# Substitutions in a minibinder against PilP

The target is the type IV pilus biogenesis protein PilP from *Pseudidiomarina*.

Target sequence: MMTIMTTCLVMSMGSVQATEATLAQLRTSELQERLAQTEAKRLQLELQMAQARHAMQQLRPTPTLTQIEQELAATELVSVVTDATGSVVVLRYRDELIRLRAEQLGAYDLFAEVHPDKVRLKRLGYFRDLPMTELW

Starting binder: NNDDLAEPVLLMRATLTQEFEGRTVTIEAARVRRGSKIEVVARIELEGRTVTVFHNPAPYIVEQALREGLSALGVDYDAFIAEVDADA

Predicted complex (target, then binder):
Amino acid sequence: MMTIMTTCLVMSMGSVQATEATLAQLRTSELQERLAQTEAKRLQLELQMAQARHAMQQLRPTPTLTQIEQELAATELVSVVTDATGSVVVLRYRDELIRLRAEQLGAYDLFAEVHPDKVRLKRLGYFRDLPMTELW
Amino acid sequence: NNDDLAEPVLLMRATLTQEFEGRTVTIEAARVRRGSKIEVVARIELEGRTVTVFHNPAPYIVEQALREGLSALGVDYDAFIAEVDADA
Repeated sequence: MMTIMTTCLVMSMGSVQATEATLAQLRTSELQERLAQTEAKRLQLELQMAQARHAMQQLRPTPTLTQIEQELAATELVSVVTDATGSVVVLRYRDELIRLRAEQLGAYDLFAEVHPDKVRLKRLGYFRDLPMTELW
Repeated sequence: NNDDLAEPVLLMRATLTQEFEGRTVTIEAARVRRGSKIEVVARIELEGRTVTVFHNPAPYIVEQALREGLSALGVDYDAFIAEVDADA
């Protein structure tokens, strides 16, 4: 249960729990991690399909979301790049990669606000917060 | 576990100072886990300019994060990495 020890603290408090590595070591571990991430996504998709089939068979009551809320709930944050001029946010929205400049209205009337630990994505009076990690 | 609610865990941190085209580039990068997701965060500095990058899971996530950050500073990733590898 407990070995986030001080891990959130490491990101915010400078704990010595982090493993120091060379940039080359960080880069070379990526292939194995990519394969693991791909397999995890495949399994998650299979689970979602199974859950949808099961829910159809059960006919149980479910909470109703508007279409905009459903689209925001399915949105994935891909990247955020920030410099002195502002931030650029890349999202996967409706299975489309969309590039937004923060604090400006973009495609599909999407509006992104970049905060230290999240991106708040807004559309037509609805919003969803997409978590991100701030570098120390 | 719901990944969005998970607290991030720092897995690995790397720093690099690299001379490139007569300039000093400083990179701090980290691999972070949030629930079942592996993320990358980076900070790149060049001549007093700072770019930070957050990247959610993707193929070759470290390369993508560094490409985005170096590109924002006008640095070609392939040339930069070739210099890094040559000095290694």

All structures and outcomes here are computed predictions, untested by experiment.

## Round 1: Phe54Val

The modelled interface after Phe54Val is plausibly less stable, so the starting design remains the incumbent. On the binder's fourth strand, Phe54 pairs its backbone with target Val80 and rests its ring against Leu77, Val80, Met132 and Thr133. Valine keeps the pairing but loses that packing, which suggests the site needs a larger side chain.

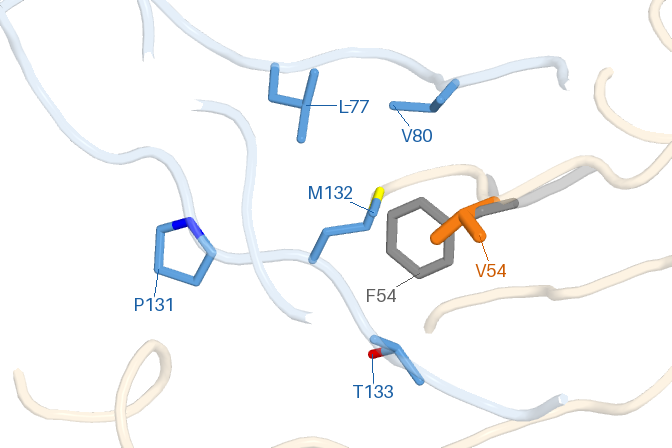
Phe54Val beside target Leu77, Val80, Met132 and Thr133, with the old side chain gray, the new one orange and target residues blue. Here and below, any dashes link polar atoms that lie close in one sampled model; the description keeps to bonds found in a majority of the models.

## Round 2: Leu10Met and Ile27Lys

After Leu10Met and Ile27Lys, the binder is predicted to bind far more loosely, and both are dropped. In the incumbent, first-strand Leu10 contacts target Ala18, while second-strand Ile27 grazes target Leu23. The variant cannot be placed reliably. A charge near that leucine could be costly, but either substitution may be responsible.

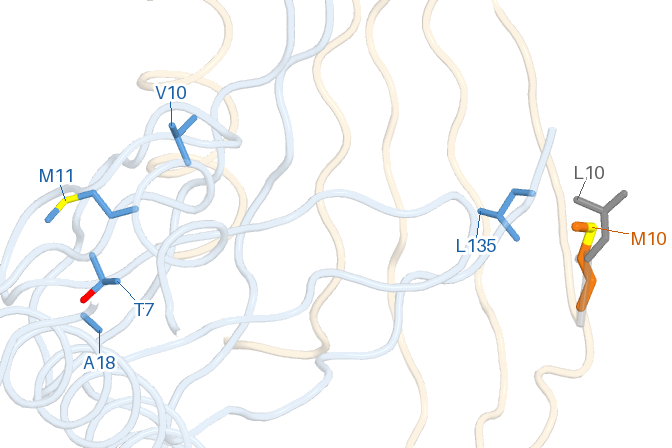
Leu10Met with target residues including Ala18 and Leu135.

## Round 3: Asp4Ser and Pro59Met

In the predictions, Asp4Ser with Pro59Met appears to compromise binding severely, so the incumbent stands. Both sit in binder loops: Asp4 forms a salt bridge with target Arg128 and touches Pro131, while Pro59 skims target Glu30 and Arg34. No dependable complex emerges to show which change matters.

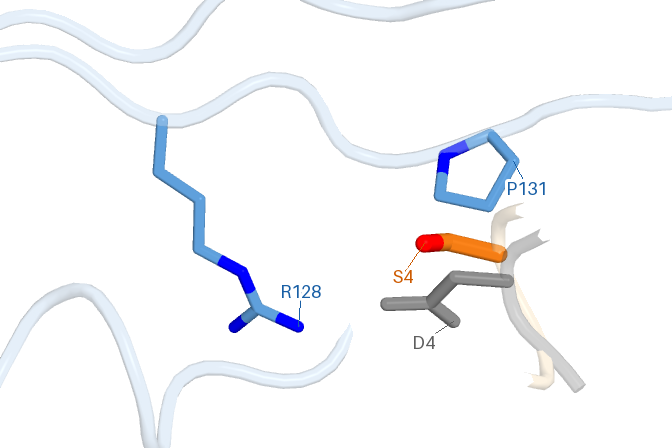
Asp4Ser with target Arg128 and Pro131.

## Round 4: Arg13His, Glu39Ile and Glu68Tyr

The interface after Arg13His, Glu39Ile and Glu68Tyr is predicted to be much less stable, and none is kept. The original side chains all make polar links to the target: first-strand Arg13 to Glu20, third-strand Glu39 to Thr133, and first-helix Glu68 to Ser79. Losing a salt bridge and hydrogen bonds together is a reasonable explanation, though the variant's placement is too uncertain to tell.

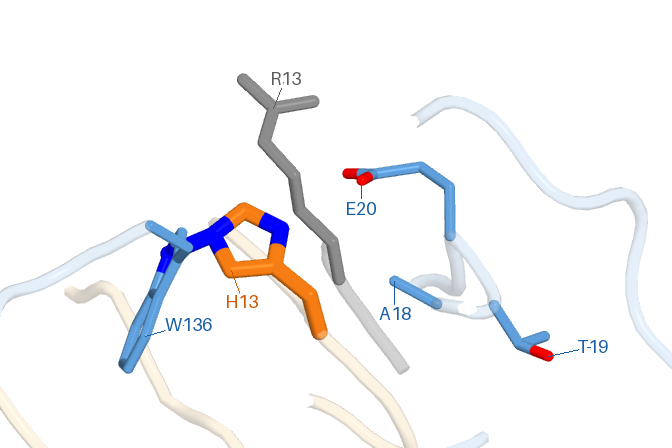
Arg13His with target Ala18, Thr19, Glu20 and Trp136.

## Round 5: Thr52Asn

After Thr52Asn, the modelled binder likely binds tighter, and it becomes the incumbent. This fourth-strand position pairs with target Thr82 through the backbone both before and after, so the contacts do not explain the gain.

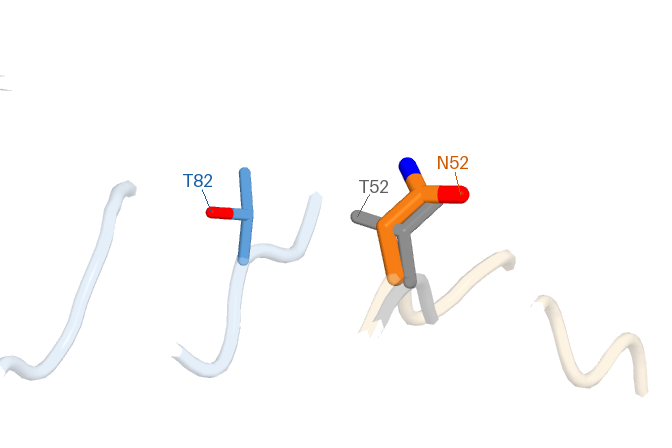
Thr52Asn beside target Thr82.

## Round 6: Ala72Arg

As computed, Ala72Arg appears to compromise binding and is set aside. Ala72, on the binder's first helix, only just reaches target Val81. Arginine lies against that valine and adds a salt bridge to target Asp83. These contacts look favorable and leave the loss unexplained.

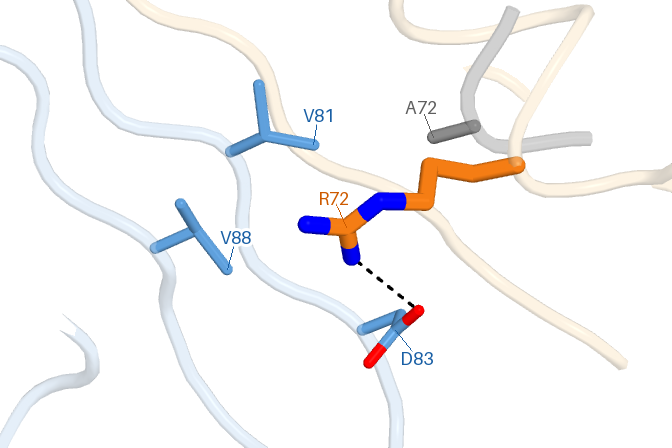
Ala72Arg with target Val81, Asp83 and Val88.

## Round 7: Asn56Ala and Ile61Ala

With Asn56Ala and Ile61Ala, the computed interface is plausibly more stable, and both join the incumbent. Binder loop residue 56 gives up its contacts with target Leu77 but keeps its backbone pairing and packing with Val78. On the first helix, Ile61 has no consistent partner going into this round, whereas the Ala61 backbone hydrogen-bonds to target Glu30. Smaller side chains may let this region settle, though neither substitution can be credited alone.

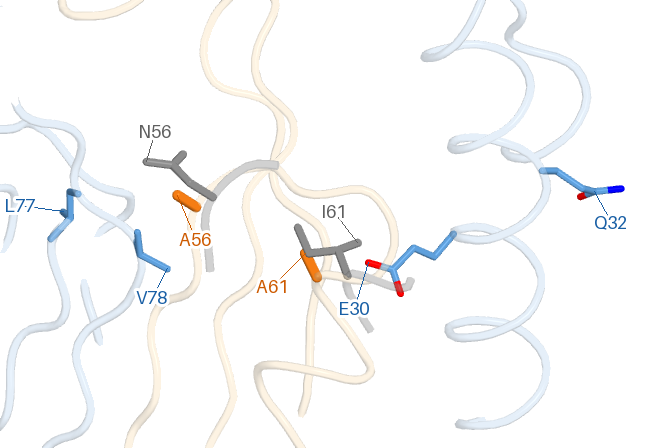
Asn56Ala and Ile61Ala with target Glu30, Gln32, Leu77 and Val78.

## Round 8: Ala72Arg

After Ala72Arg on the new incumbent, the binder is expected to bind about as before, and alanine stays. Arginine again reaches target Val81 and Asp83, now also hydrogen-bonding to Thr85 and approaching Arg101. Repulsion from that target arginine might offset the gains here, but the salt bridge brings no net benefit in either background.

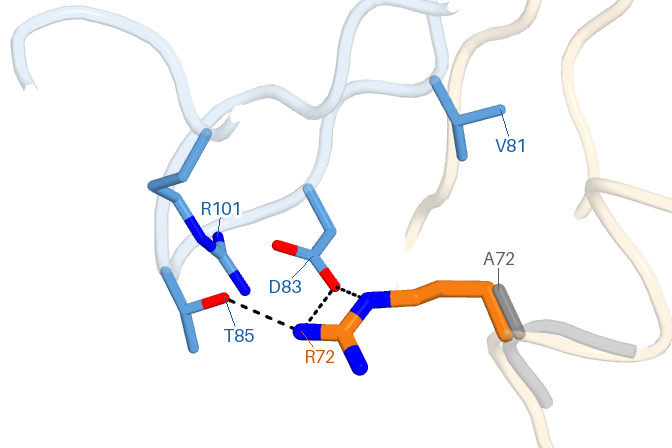
Ala72Arg with target Val81, Asp83, Thr85 and Arg101.

## Round 9: Ala61Tyr

Ala61Tyr appears to weaken predicted binding greatly, so Ala61 is retained. Tyrosine leans on target Glu30 and Arg34 and hydrogen-bonds to Gln37, but the backbone bond to Glu30 disappears. Binder Arg34 and Arg43 also lose their bonds to the backbones of target Pro131 and Trp136, respectively. Accommodating the ring may shift the binder at the expense of contacts elsewhere.

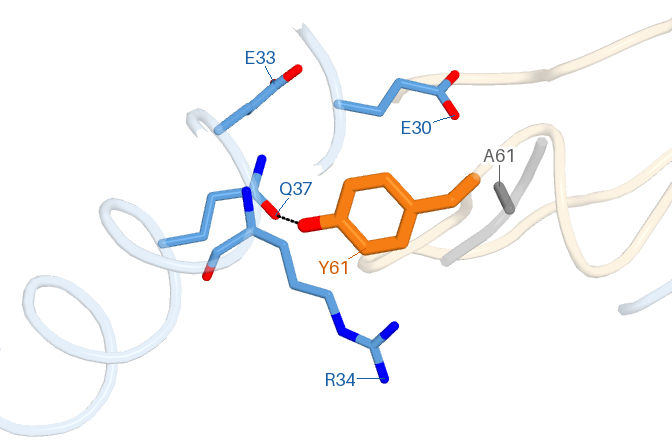
Ala61Tyr with target Glu30, Glu33, Arg34 and Gln37.

## Round 10: Arg33Lys

The modelled interface after Arg33Lys is plausibly as stable as before, leaving the incumbent unchanged. Neither side chain at this second-strand position engages the target consistently, and the positive charge is conserved, which fits a neutral result.

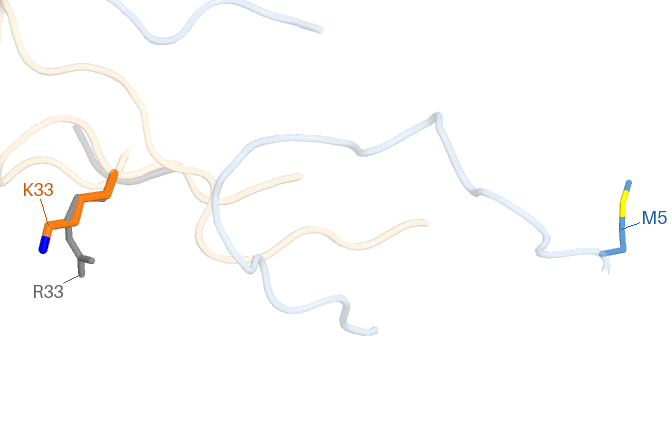
Arg33Lys with target Met5.

## Round 11: Phe54Trp and His55Phe

After Phe54Trp and His55Phe, the binder is predicted to bind more loosely, and the pair is discarded. Tryptophan keeps the partners of Phe54 and adds target Val78 and Leu135. Next door, Phe55 touches target Val78 as well as Ser79. However, binder Arg43 loses its bond to the target Trp136 backbone, so the extra bulk may disturb the fit nearby.

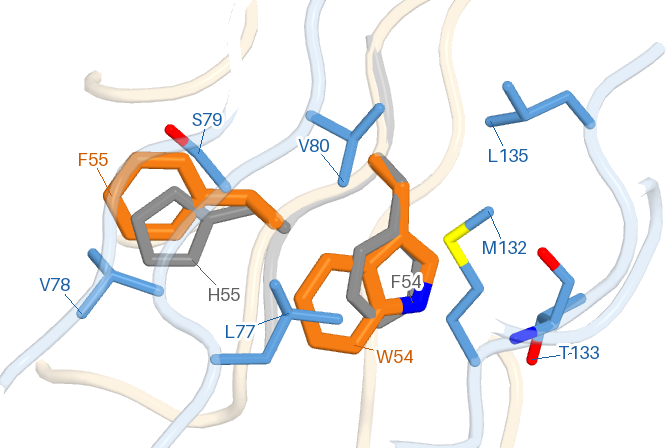
Phe54Trp and His55Phe with target Leu77 to Val80, Met132, Thr133 and Leu135.

## Round 12: Gln64Ile

In the model, Gln64Ile appears neutral and is not carried forward. This first-helix position has no lasting target contact with either side chain. Nearby, binder Glu68 trades a hydrogen bond to target Ser79 for packing against Val81, apparently at little cost.

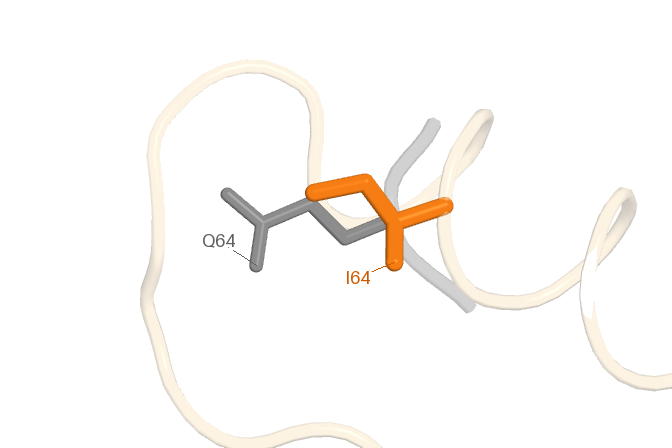
Gln64Ile, with no target residue near enough to draw.

## Round 13: Val32Lys

With Val32Lys, the predicted interface is about as stable as before, so valine remains. Both residues contact target Thr133 from the second strand, lysine presumably through its aliphatic stem. Binder Pro8 gains contact with that threonine while Arg43 loses its bond to target Trp136, perhaps an even exchange.

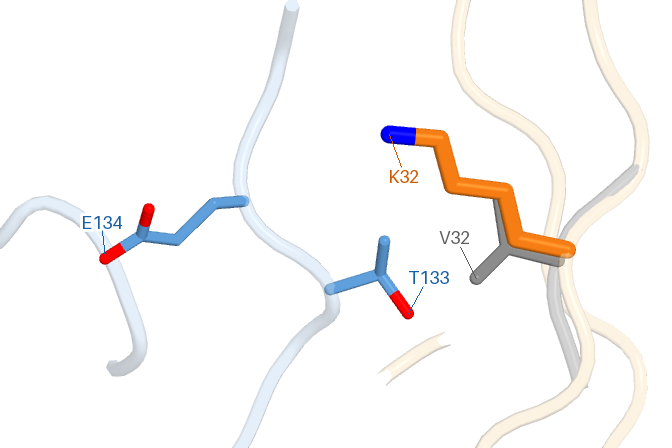
Val32Lys with target Thr133 and Glu134.

## Round 14: Pro8Glu, Asn52Ser and Phe54Tyr

After Pro8Glu, Asn52Ser and Phe54Tyr, the modelled binder likely binds tighter and takes over as incumbent. Loop residue Pro8 has no steady partner, but Glu8 lies against target Thr133 and Glu134, hydrogen-bonding to the latter's backbone despite their like charges. Ser52 keeps the pairing with target Thr82 and adds a bond to the Trp136 backbone, while Tyr54 preserves the phenylalanine's contacts. A better grip on the target's C-terminal tail may explain the gain, though the individual contributions are unresolved.

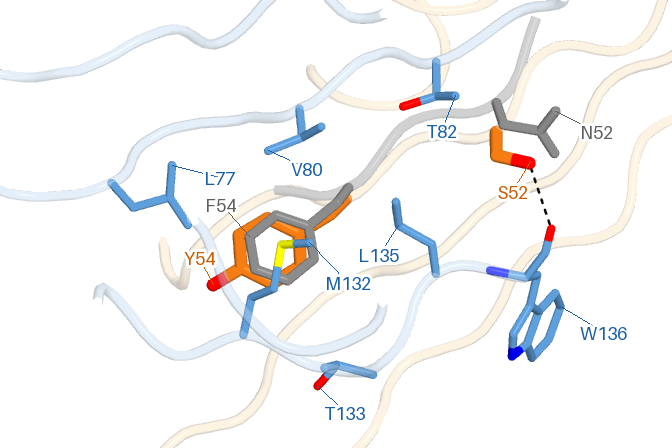
Phe54Tyr and Asn52Ser with target residues including Leu77, Val80, Thr82 and Trp136.

## Round 15: Asp3Tyr, Asp4Glu and Ala56Ser

Together, Asp3Tyr, Asp4Glu and Ala56Ser appear neutral for predicted binding, and the incumbent holds. In the binder's N-terminal loop, position 3 stays unengaged and position 4 loses contact with target Pro131. Ser56 adds hydrogen bonds to the backbones of target Leu77 and Val78, which may merely replace bonds to water or balance that loss.

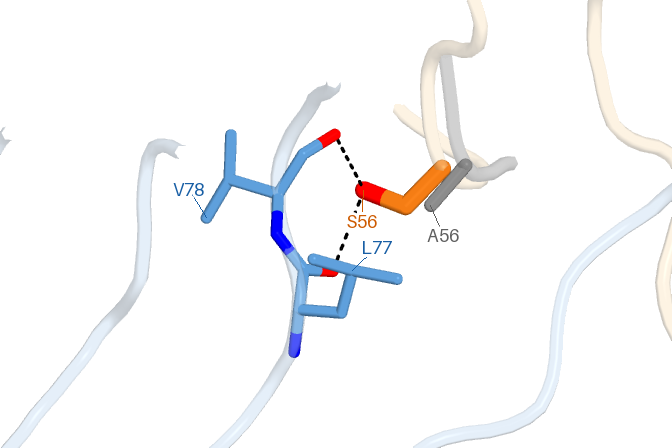
Ala56Ser with target Leu77 and Val78.

## Round 16: Ala29Leu, Ala30Val and Val32Lys

The computed interface after Ala29Leu, Ala30Val and Val32Lys is plausibly less stable, and these second-strand changes are dropped. Leu29 loses alanine's marginal contacts with target Leu26 and Trp136, while Val30 still meets Trp136. Lys32 gains a bond to the target Glu134 backbone as binder Glu8 loses its own. Val32Lys alone is neutral in an earlier background, so added bulk at 29 and 30, or competition with Glu8, could be the cause.

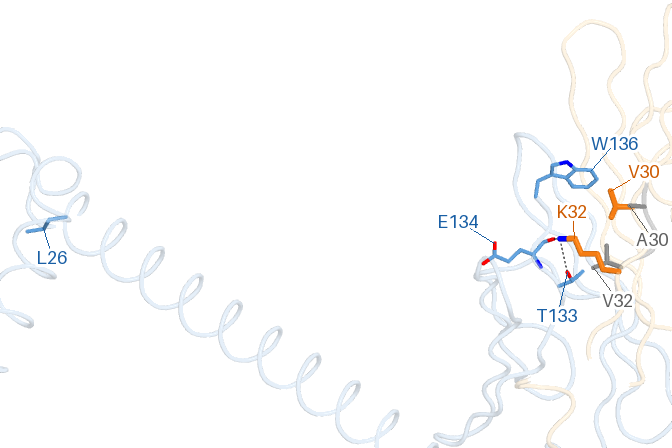
Val32Lys and Ala30Val with target Leu26, Thr133, Glu134 and Trp136.

## The resulting design

The best design is the incumbent from round 14, predicted to bind far better than the starting binder. Its net substitutions are Pro8Glu, Thr52Ser, Phe54Tyr, Asn56Ala and Ile61Ala.

Final binder: NNDDLAEEVLLMRATLTQEFEGRTVTIEAARVRRGSKIEVVARIELEGRTVSVYHAPAPYAVEQALREGLSALGVDYDAFIAEVDADA

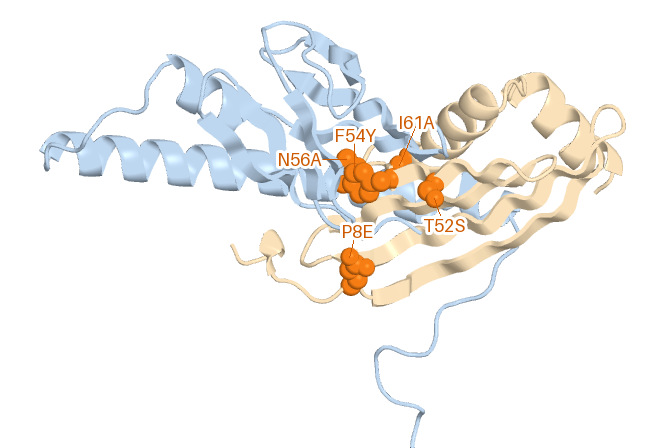
The final complex, with the target pale blue, the binder pale orange and side chains that differ from the start as orange spheres.

## What PilP wants from a binder

The predictions favor backbone pairing of binder positions 52, 54 and 56 with target Thr82, Val80 and Val78. Position 54 suits phenylalanine or tyrosine, spanning that target strand and the tail at Met132 and Thr133. Small residues do well at 52, 56 and 61, although each arrives alongside other substitutions.

In the best model, binder Glu8, Arg34, Glu39, Arg43 and Ser52 hydrogen-bond to the tail's backbone. Nonpolar Met12, Ala14, Leu16, Ile27, Val62 and Leu66 cover the target's Leu23 and Leu26 patch, while binder Arg13 and Asp85 form salt bridges with target Glu20 and Arg27. Most of these positions are never varied alone.

The predictions disfavor valine at 54, tyrosine at 61, and combined enlargement of 54 and 55. The grouped substitutions at 10 and 27, at 4 and 59, and at 13, 39 and 68 fare especially badly, and arginine at 72 offers no gain. Overall, they favor preserving the strand pairing and the hold on the tail over adding bulk to reach more of the target.